# A nanobody against a Mucilaginibacter DUF2958 protein

The target is a DUF2958 domain-containing protein from Mucilaginibacter.

Target sequence: MENKYPKLFTDEQFSKLIENGSDNSFEKDYPPVVKLFMTNTLCTWLISELDPGYPEIAFGLCDLGMGFPEMGSVSIQKLLDAEDFWRCIKRDNFFEGNYPLSVYAYAARRDEAITENETALKNAAKALKL

Starting nanobody, numbered sequentially along its chain: QVQLQESGGGLVQAGGSLRLSCAKSGRTSSLINMGWFRQAPGKEREFVAAIPWSRGSTNYADSVKGRFTILRDKGMNTAYLQMNSLEPEDTAVYYCAALDAESLFEPNGTFWGQGTQVTVSS

Co-folded model of the target and the binder:
Amino acid sequence: MENKYPKLFTDEQFSKLIENGSDNSFEKDYPPVVKLFMTNTLCTWLISELDPGYPEIAFGLCDLGMGFPEMGSVSIQKLLDAEDFWRCIKRDNFFEGNYPLSVYAYAARRDEAITENETALKNAAKALKL
Amino acid sequence: QVQLQESGGGLVQAGGSLRLSCAKSGRTSSLINMGWFRQAPGKEREFVAAIPWSRGSTNYADSVKGRFTILRDKGMNTAYLQMNSLEPEDTAVYYCAALDAESLFEPNGTFWGQGTQVTVSS
């Protein structure tokens, strides 16, 4: 499948996101592959999957900076369409997803924001017995 | 709907200070951040500063770092721009802006005030 969003994903990341989204198992819990953010805001997304039938639709952990990070779907195209002269969607090139998405979600609920703090993530993994 | 009203603009000599205020009314529970932009005659509107409404770090344009400070008072529903060491190049109409979570994905989702003139004389 050709990379539909090369601005936001490398070809390798796009392929991994599609591969994860192609898994129909009910129990899947992949690490996030990419971290996206909107400049000049607190909006952050940890993305673990793209829908292989509709690659505009991503699944991950969404944090709009309002204290209520939630897992769910988001349209990549709608994020890009919302860009203007001061708000751009970018990839954090230094992010590495070393835990399942559920661990990030658990830690984020406790911190009321997405966190990459290793201690918080280890504690969340222990709480989830992962 | 969010409504924004700026105040505090005026005429000031170079090296002087002004504080702009932006009073917000209407629905507030979905607000993500507020910011300030400016537009000089014949130029495009440019980013000046932004502050998260809940938590997080402020952001500044390079041209104003160290001279301008954005502040918020959640109890007064007001954002401020403290402008110090003003230069003639800071002369512009200054606009308050707000980003609402419900309008986040809309192409024109930013709410704008009507603007306040700041003029810095030599």

Every structure and binding outcome here is a computational prediction, not a measurement.

## CDR3 and nearby CDR2 contacts

Trial 1 makes two changes in CDR3, E106Y and P107V. The nanobody's Glu106 grazes target Ala82 and Arg87, while its Pro107 grazes Asp81 and Ala82. With both changes, binding would probably be compromised, so the starting design remains the running best. No reliable pose emerges. Losing proline's rigidity may unsettle the loop, but neither change is tested alone.

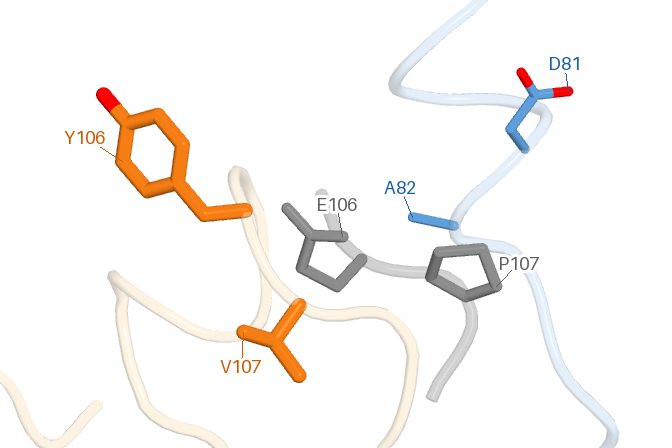
E106Y and P107V laid onto the earlier pose near Asp81 and Ala82, with old side chains gray, new ones orange and target residues blue. Here and below, any dashes link polar atoms that lie close in one sampled model; the text goes by what most predictions agree on, which may be fewer bonds.

Trial 2 makes L104Y, replacing a CDR3 leucine that rests against target Met38, Cys43 and Leu64. The predicted effect on binding is neutral, and leucine stays. Tyr104 keeps Met38 and Leu64, trades Cys43 for Trp45, and hydrogen-bonds through its backbone to Arg87. The nanobody's Pro107 also gains a backbone bond to Arg87, but its Phe105 loses target Leu79. This hydrophobic patch seems to accept a ring without rewarding it.

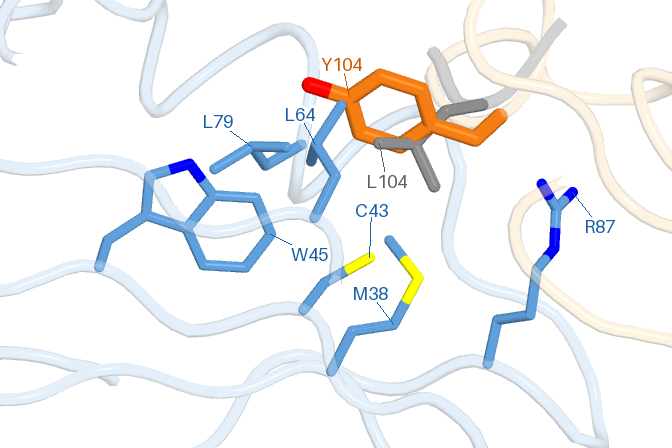
L104Y with target Met38, Cys43, Trp45, Leu64, Leu79 and Arg87.

Trial 3 combines S54F in CDR2 with F105I in CDR3. Ser54 lightly touches target Gly65 and Met66, and Phe105 lies against Val74, Lys78 and Leu79. Our calculations indicate that the pair disfavors complex formation, and it is dropped. The variant has no dependable pose. Phenylalanine could crowd position 54, or isoleucine could fail to cover the surface that the ring did.

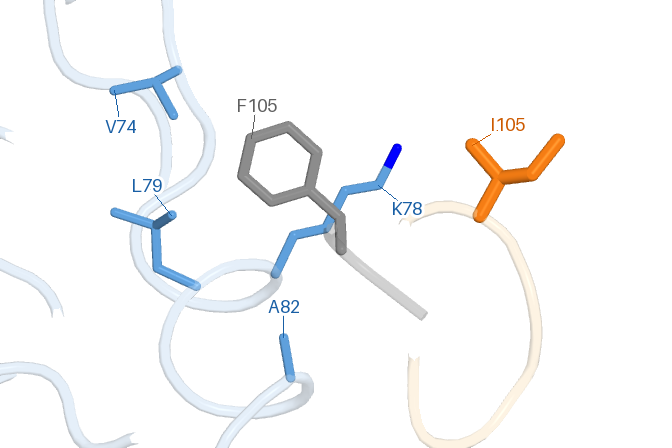
F105I laid onto the earlier pose beside target Val74, Lys78, Leu79 and Ala82.

Trial 4 makes F105Y, adding a hydroxyl to the ring that contacts target Val74, Lys78 and Leu79. This change would probably improve binding, and it enters the running best. Tyr105 retains Val74 and Leu79, though not Lys78. Elsewhere, the nanobody's Ser54 gains a hydrogen bond to the backbone of target Gly65, and its Phe47 loses Trp86. Tyrosine plausibly preserves the hydrophobic packing while offering a polar tip, although no steady bond from that tip appears in this model.

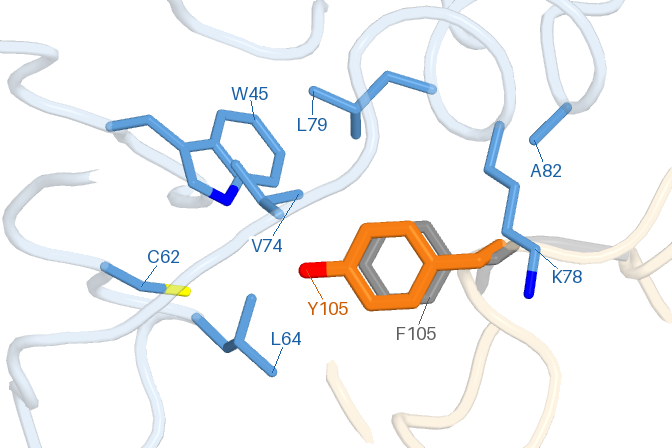
F105Y among target residues including Trp45, Val74, Lys78 and Leu79.

Trial 5 pairs S103T with Y105V in CDR3. Ser103 only brushes target Arg87, whereas Tyr105 sits against Val74 and Leu79. The computed effect on binding is strongly negative, so both changes are discarded. No convincing pose is found. As in trial 3, a smaller branched side chain replaces the ring at 105, which suggests that the ring matters, but each trial carries a second change that could be responsible.

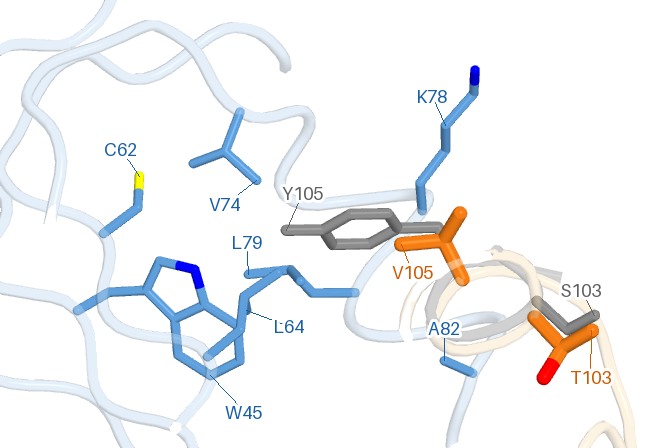
Y105V and S103T, with target residues including Trp45, Val74 and Leu79.

Trial 6 makes S54G, removing the CDR2 serine that hydrogen-bonds to the backbone of target Gly65. The calculations indicate that this is about neutral toward complex formation, and serine is kept. Gly54 has no persistent target contact. The lost bond apparently contributes little in this design, perhaps because water can satisfy the same groups.

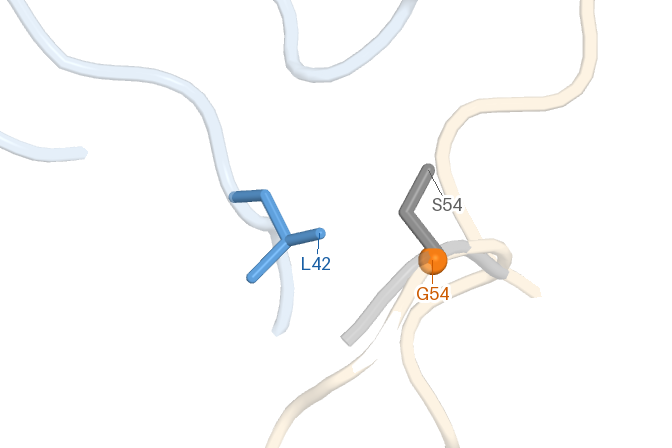
S54G near target Leu42, with the old binder laid onto the new pose.

## CDR3 around the target's Asp84–Arg87 loop

Trial 7 makes L99F, enlarging a leucine that leans on target Arg87. Binding would probably be severely compromised, and the running best stands. The variant cannot be placed with confidence. Leucine suits the hydrocarbon stretch of an arginine side chain, and a wider, rigid ring may not fit the same space.

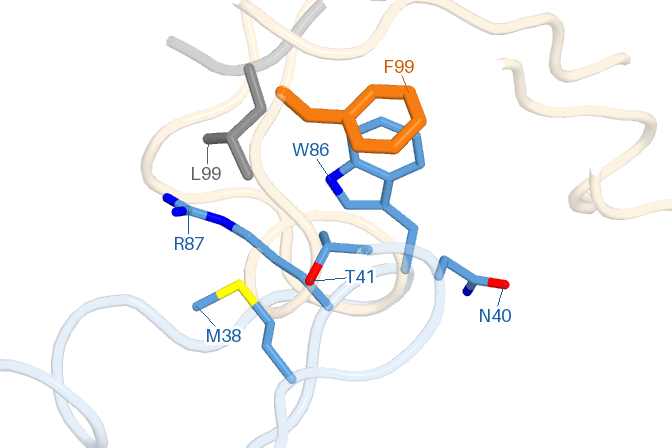
L99F laid onto the earlier pose, with target Met38, Asn40, Thr41, Trp86 and Arg87.

Trial 8 makes T110G. The nanobody's Thr110 hydrogen-bonds to target Asp84, Trp86 and Arg87 and also packs against Trp86. The predicted effect on binding is negative, so threonine stays. Gly110 holds no lasting contact, and a new bond from CDR2 Arg55 to the backbone of target Asp111 does not compensate. Threonine's compact, polar side chain likely helps anchor CDR3 to this loop.

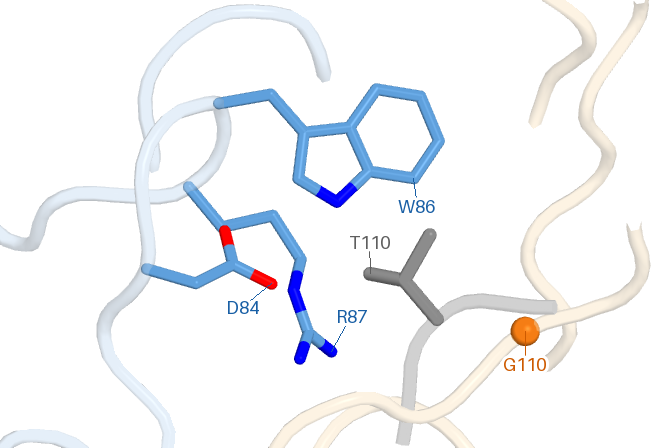
T110G beside target Asp84, Trp86 and Arg87.

Trial 9 makes P107N, replacing the proline that skims target Asp81 and Ala82. In the calculations this disfavors complex formation, and proline is retained. Asn107 makes no steady contact, and the interface rearranges. The nanobody's Leu104 trades target Met38 for Ala82, its Tyr105 bonds to Trp45, and its Asn108 backbone bonds to Arg87. Meanwhile, its Asn59 and Ala97 lose target Asn40 and Trp86, respectively. Such scattered shifts suggest that proline mainly shapes the loop, which also fits trial 1.

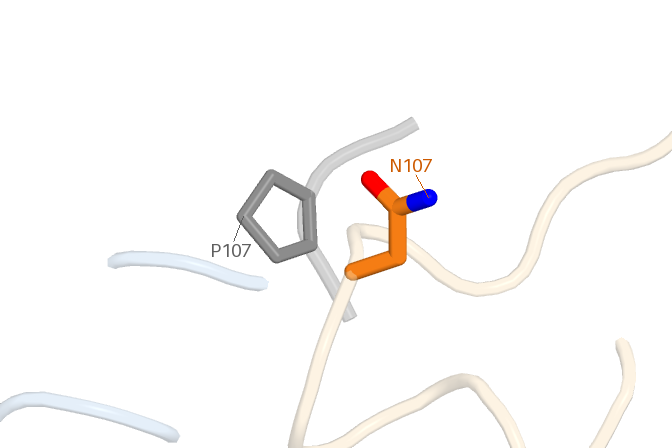
P107N with the old binder laid onto the new pose and no target residue close enough to draw.

Trial 10 makes G109P at a glycine that just reaches target Arg87. This change would probably weaken binding greatly, and it is not kept. No trustworthy pose results. Glycine can adopt backbone angles closed to proline, and the loop may need them here.

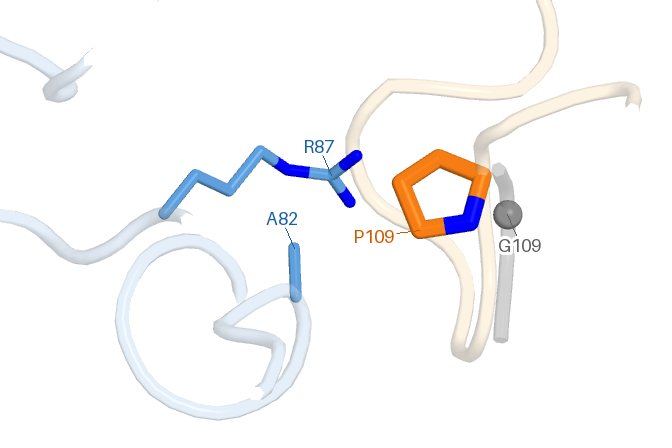
G109P near target Ala82 and Arg87.

Trial 11 makes N108G, replacing an asparagine with no consistent target contact. The computed effect on binding is positive, and Gly108 joins Tyr105 in the running best. The glycine only grazes target Arg87, so contacts do not explain the gain. Extra backbone freedom beside Pro107 may let the loop settle more comfortably.

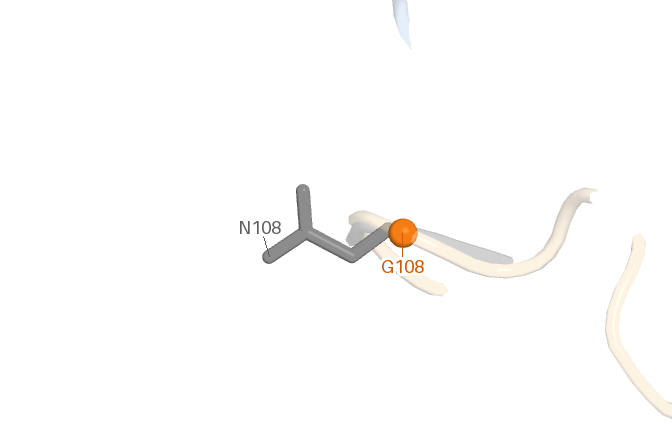
N108G, with no target residue close enough to draw.

## CDR1, CDR2 and the neighboring CDR3 contacts

Trial 12 combines P52A in CDR2 with S103N in CDR3. Pro52 packs against target Leu42, and Ser103 lightly touches Arg87. Our calculations indicate that the pair strongly favors complex formation, and both changes enter the running best. Ala52 still meets Leu42, while Asn103 hydrogen-bonds through its backbone to Arg87. The nanobody's Asn33, Leu99 and Leu104 gain packing against target Thr41, Trp86 and Arg87, respectively. In exchange, Asn33 gives up its bond to the target's Asn40 backbone, and Thr110 lets go of Trp86. The loops seem to reseat together, and neither change can be credited alone.

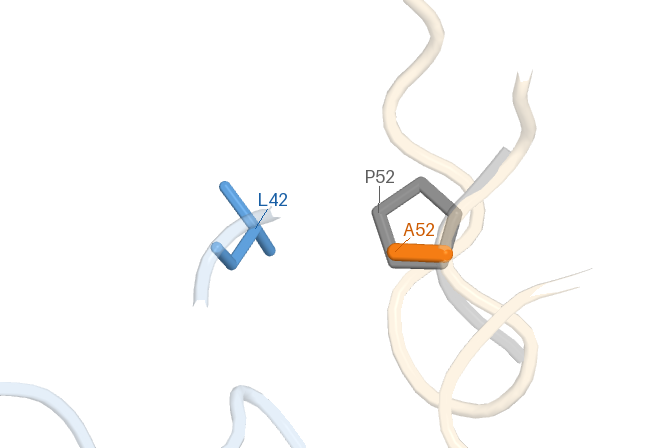
P52A beside target Leu42.

Trial 13 makes I32M in CDR1, where isoleucine nestles against target Cys43, Leu64 and Met66. Binding would probably be much poorer, so isoleucine stays. Met32 keeps Leu64 and Met66 but loses Cys43. The nanobody's Asn33 and Ala50 leave target Trp86, which its Thr110 regains, and the Asn103 backbone bond to Arg87 disappears. Branched isoleucine may brace this patch in a way that flexible methionine cannot.

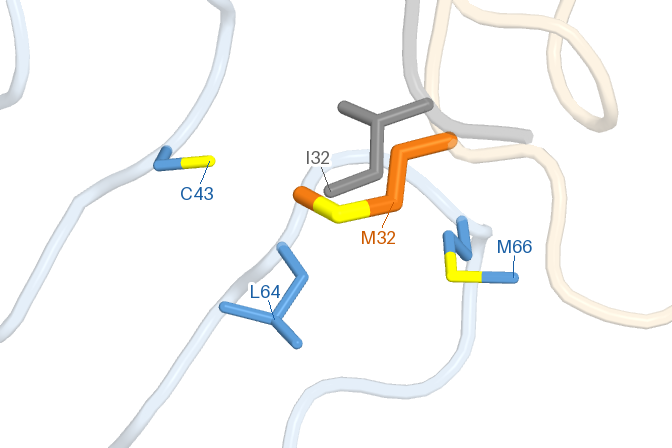
I32M with target Cys43, Leu64 and Met66.

Trial 14 repeats S54G in the current running best, where Ser54 merely brushes target Gly65 and Met66. The predicted effect on binding is strongly negative, and serine is kept. Gly54 still grazes Gly65, but the nanobody's Asn33, Ala50 and Leu99 all lose target Trp86. The older Asn33 bond to target Asn40 returns, as do Thr110's contacts with Trp86. Since this change is neutral in trial 6, its cost depends on context. With Pro52 gone, a glycine here may leave CDR2 too loose.

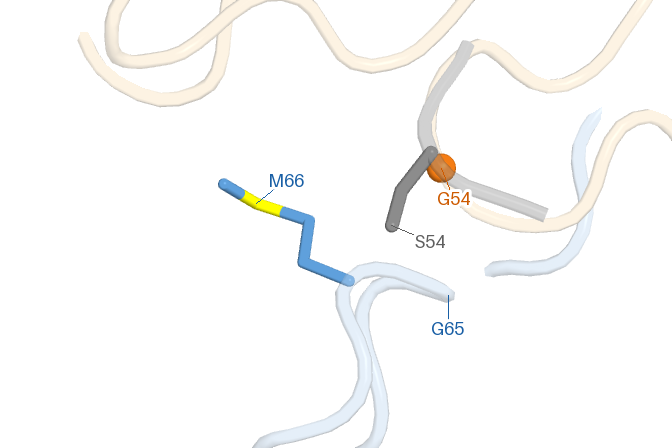
S54G near target Gly65 and Met66.

Trial 15 makes S57G at a CDR2 serine in slight contact with target Leu42. The calculations indicate that this strongly disfavors complex formation, and the running best is unchanged. Gly57 has no stable contact. The nanobody's Ile32 loses target Leu64 and Met66, and its Asn33 trades packing on Thr41 for the Asn40 backbone bond, while its Thr110 and Trp112 pick up Trp86. The small local loss hardly explains the outcome, so added flexibility in CDR2 is again a plausible cause.

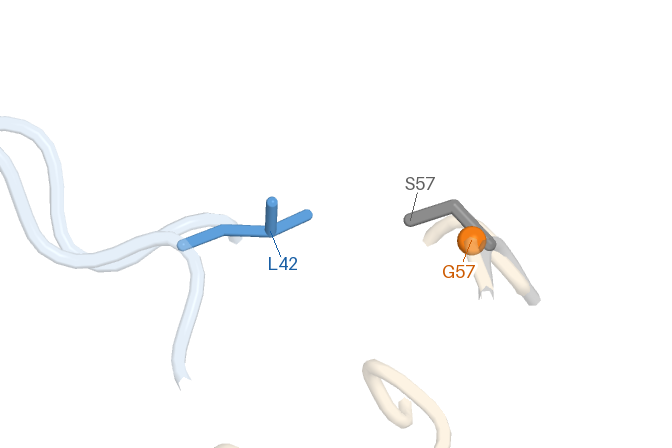
S57G near target Leu42.

## The whole interface

The overall best design comes from trial 12 and carries P52A, S103N, F105Y and N108G. Its modelled interface is confident, and it is predicted to bind far better than the starting nanobody.

Its sequence is: QVQLQESGGGLVQAGGSLRLSCAKSGRTSSLINMGWFRQAPGKEREFVAAIAWSRGSTNYADSVKGRFTILRDKGMNTAYLQMNSLEPEDTAVYYCAALDAENLYEPGGTFWGQGTQVTVSS

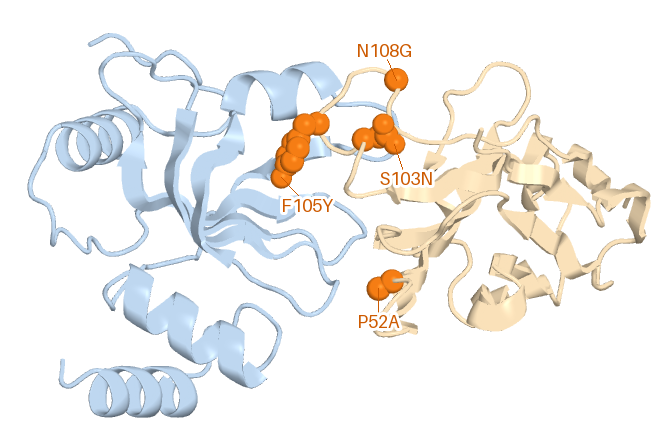
The whole final complex, with the target pale blue, the binder pale orange and side chains that differ from the start as orange spheres.

The predictions favor a binder that surrounds the target's Asp84–Arg87 loop. Framework Phe37, Arg45 and Trp112 cover target Phe85, while the nanobody's Asn33, Phe37, Ala50, Ala97 and Leu99 enclose Trp86. Target Arg87 takes hydrogen bonds from the CDR3 backbone at 103, 104 and 106, and Thr110 bonds to both Arg87 and Asp84.

On the hydrophobic surface, the models favor branched Ile32 against target Cys43, Leu64 and Met66, and leucine or tyrosine at 104 against Met38 and Leu64. At 105 they prefer tyrosine, which in the best design packs against target Trp45, Val74 and Leu79 and hydrogen-bonds to Trp45.

For loop shape, they favor Pro107 followed by two glycines, and Ala52 together with Asn103. They argue against phenylalanine at 99, methionine at 32, proline at 109, glycine at 110 and, less certainly, losing the ring at 105. Once Ala52 and Asn103 are in place, they also favor keeping serine over glycine at 54 and 57, even though those residues hardly touch the target.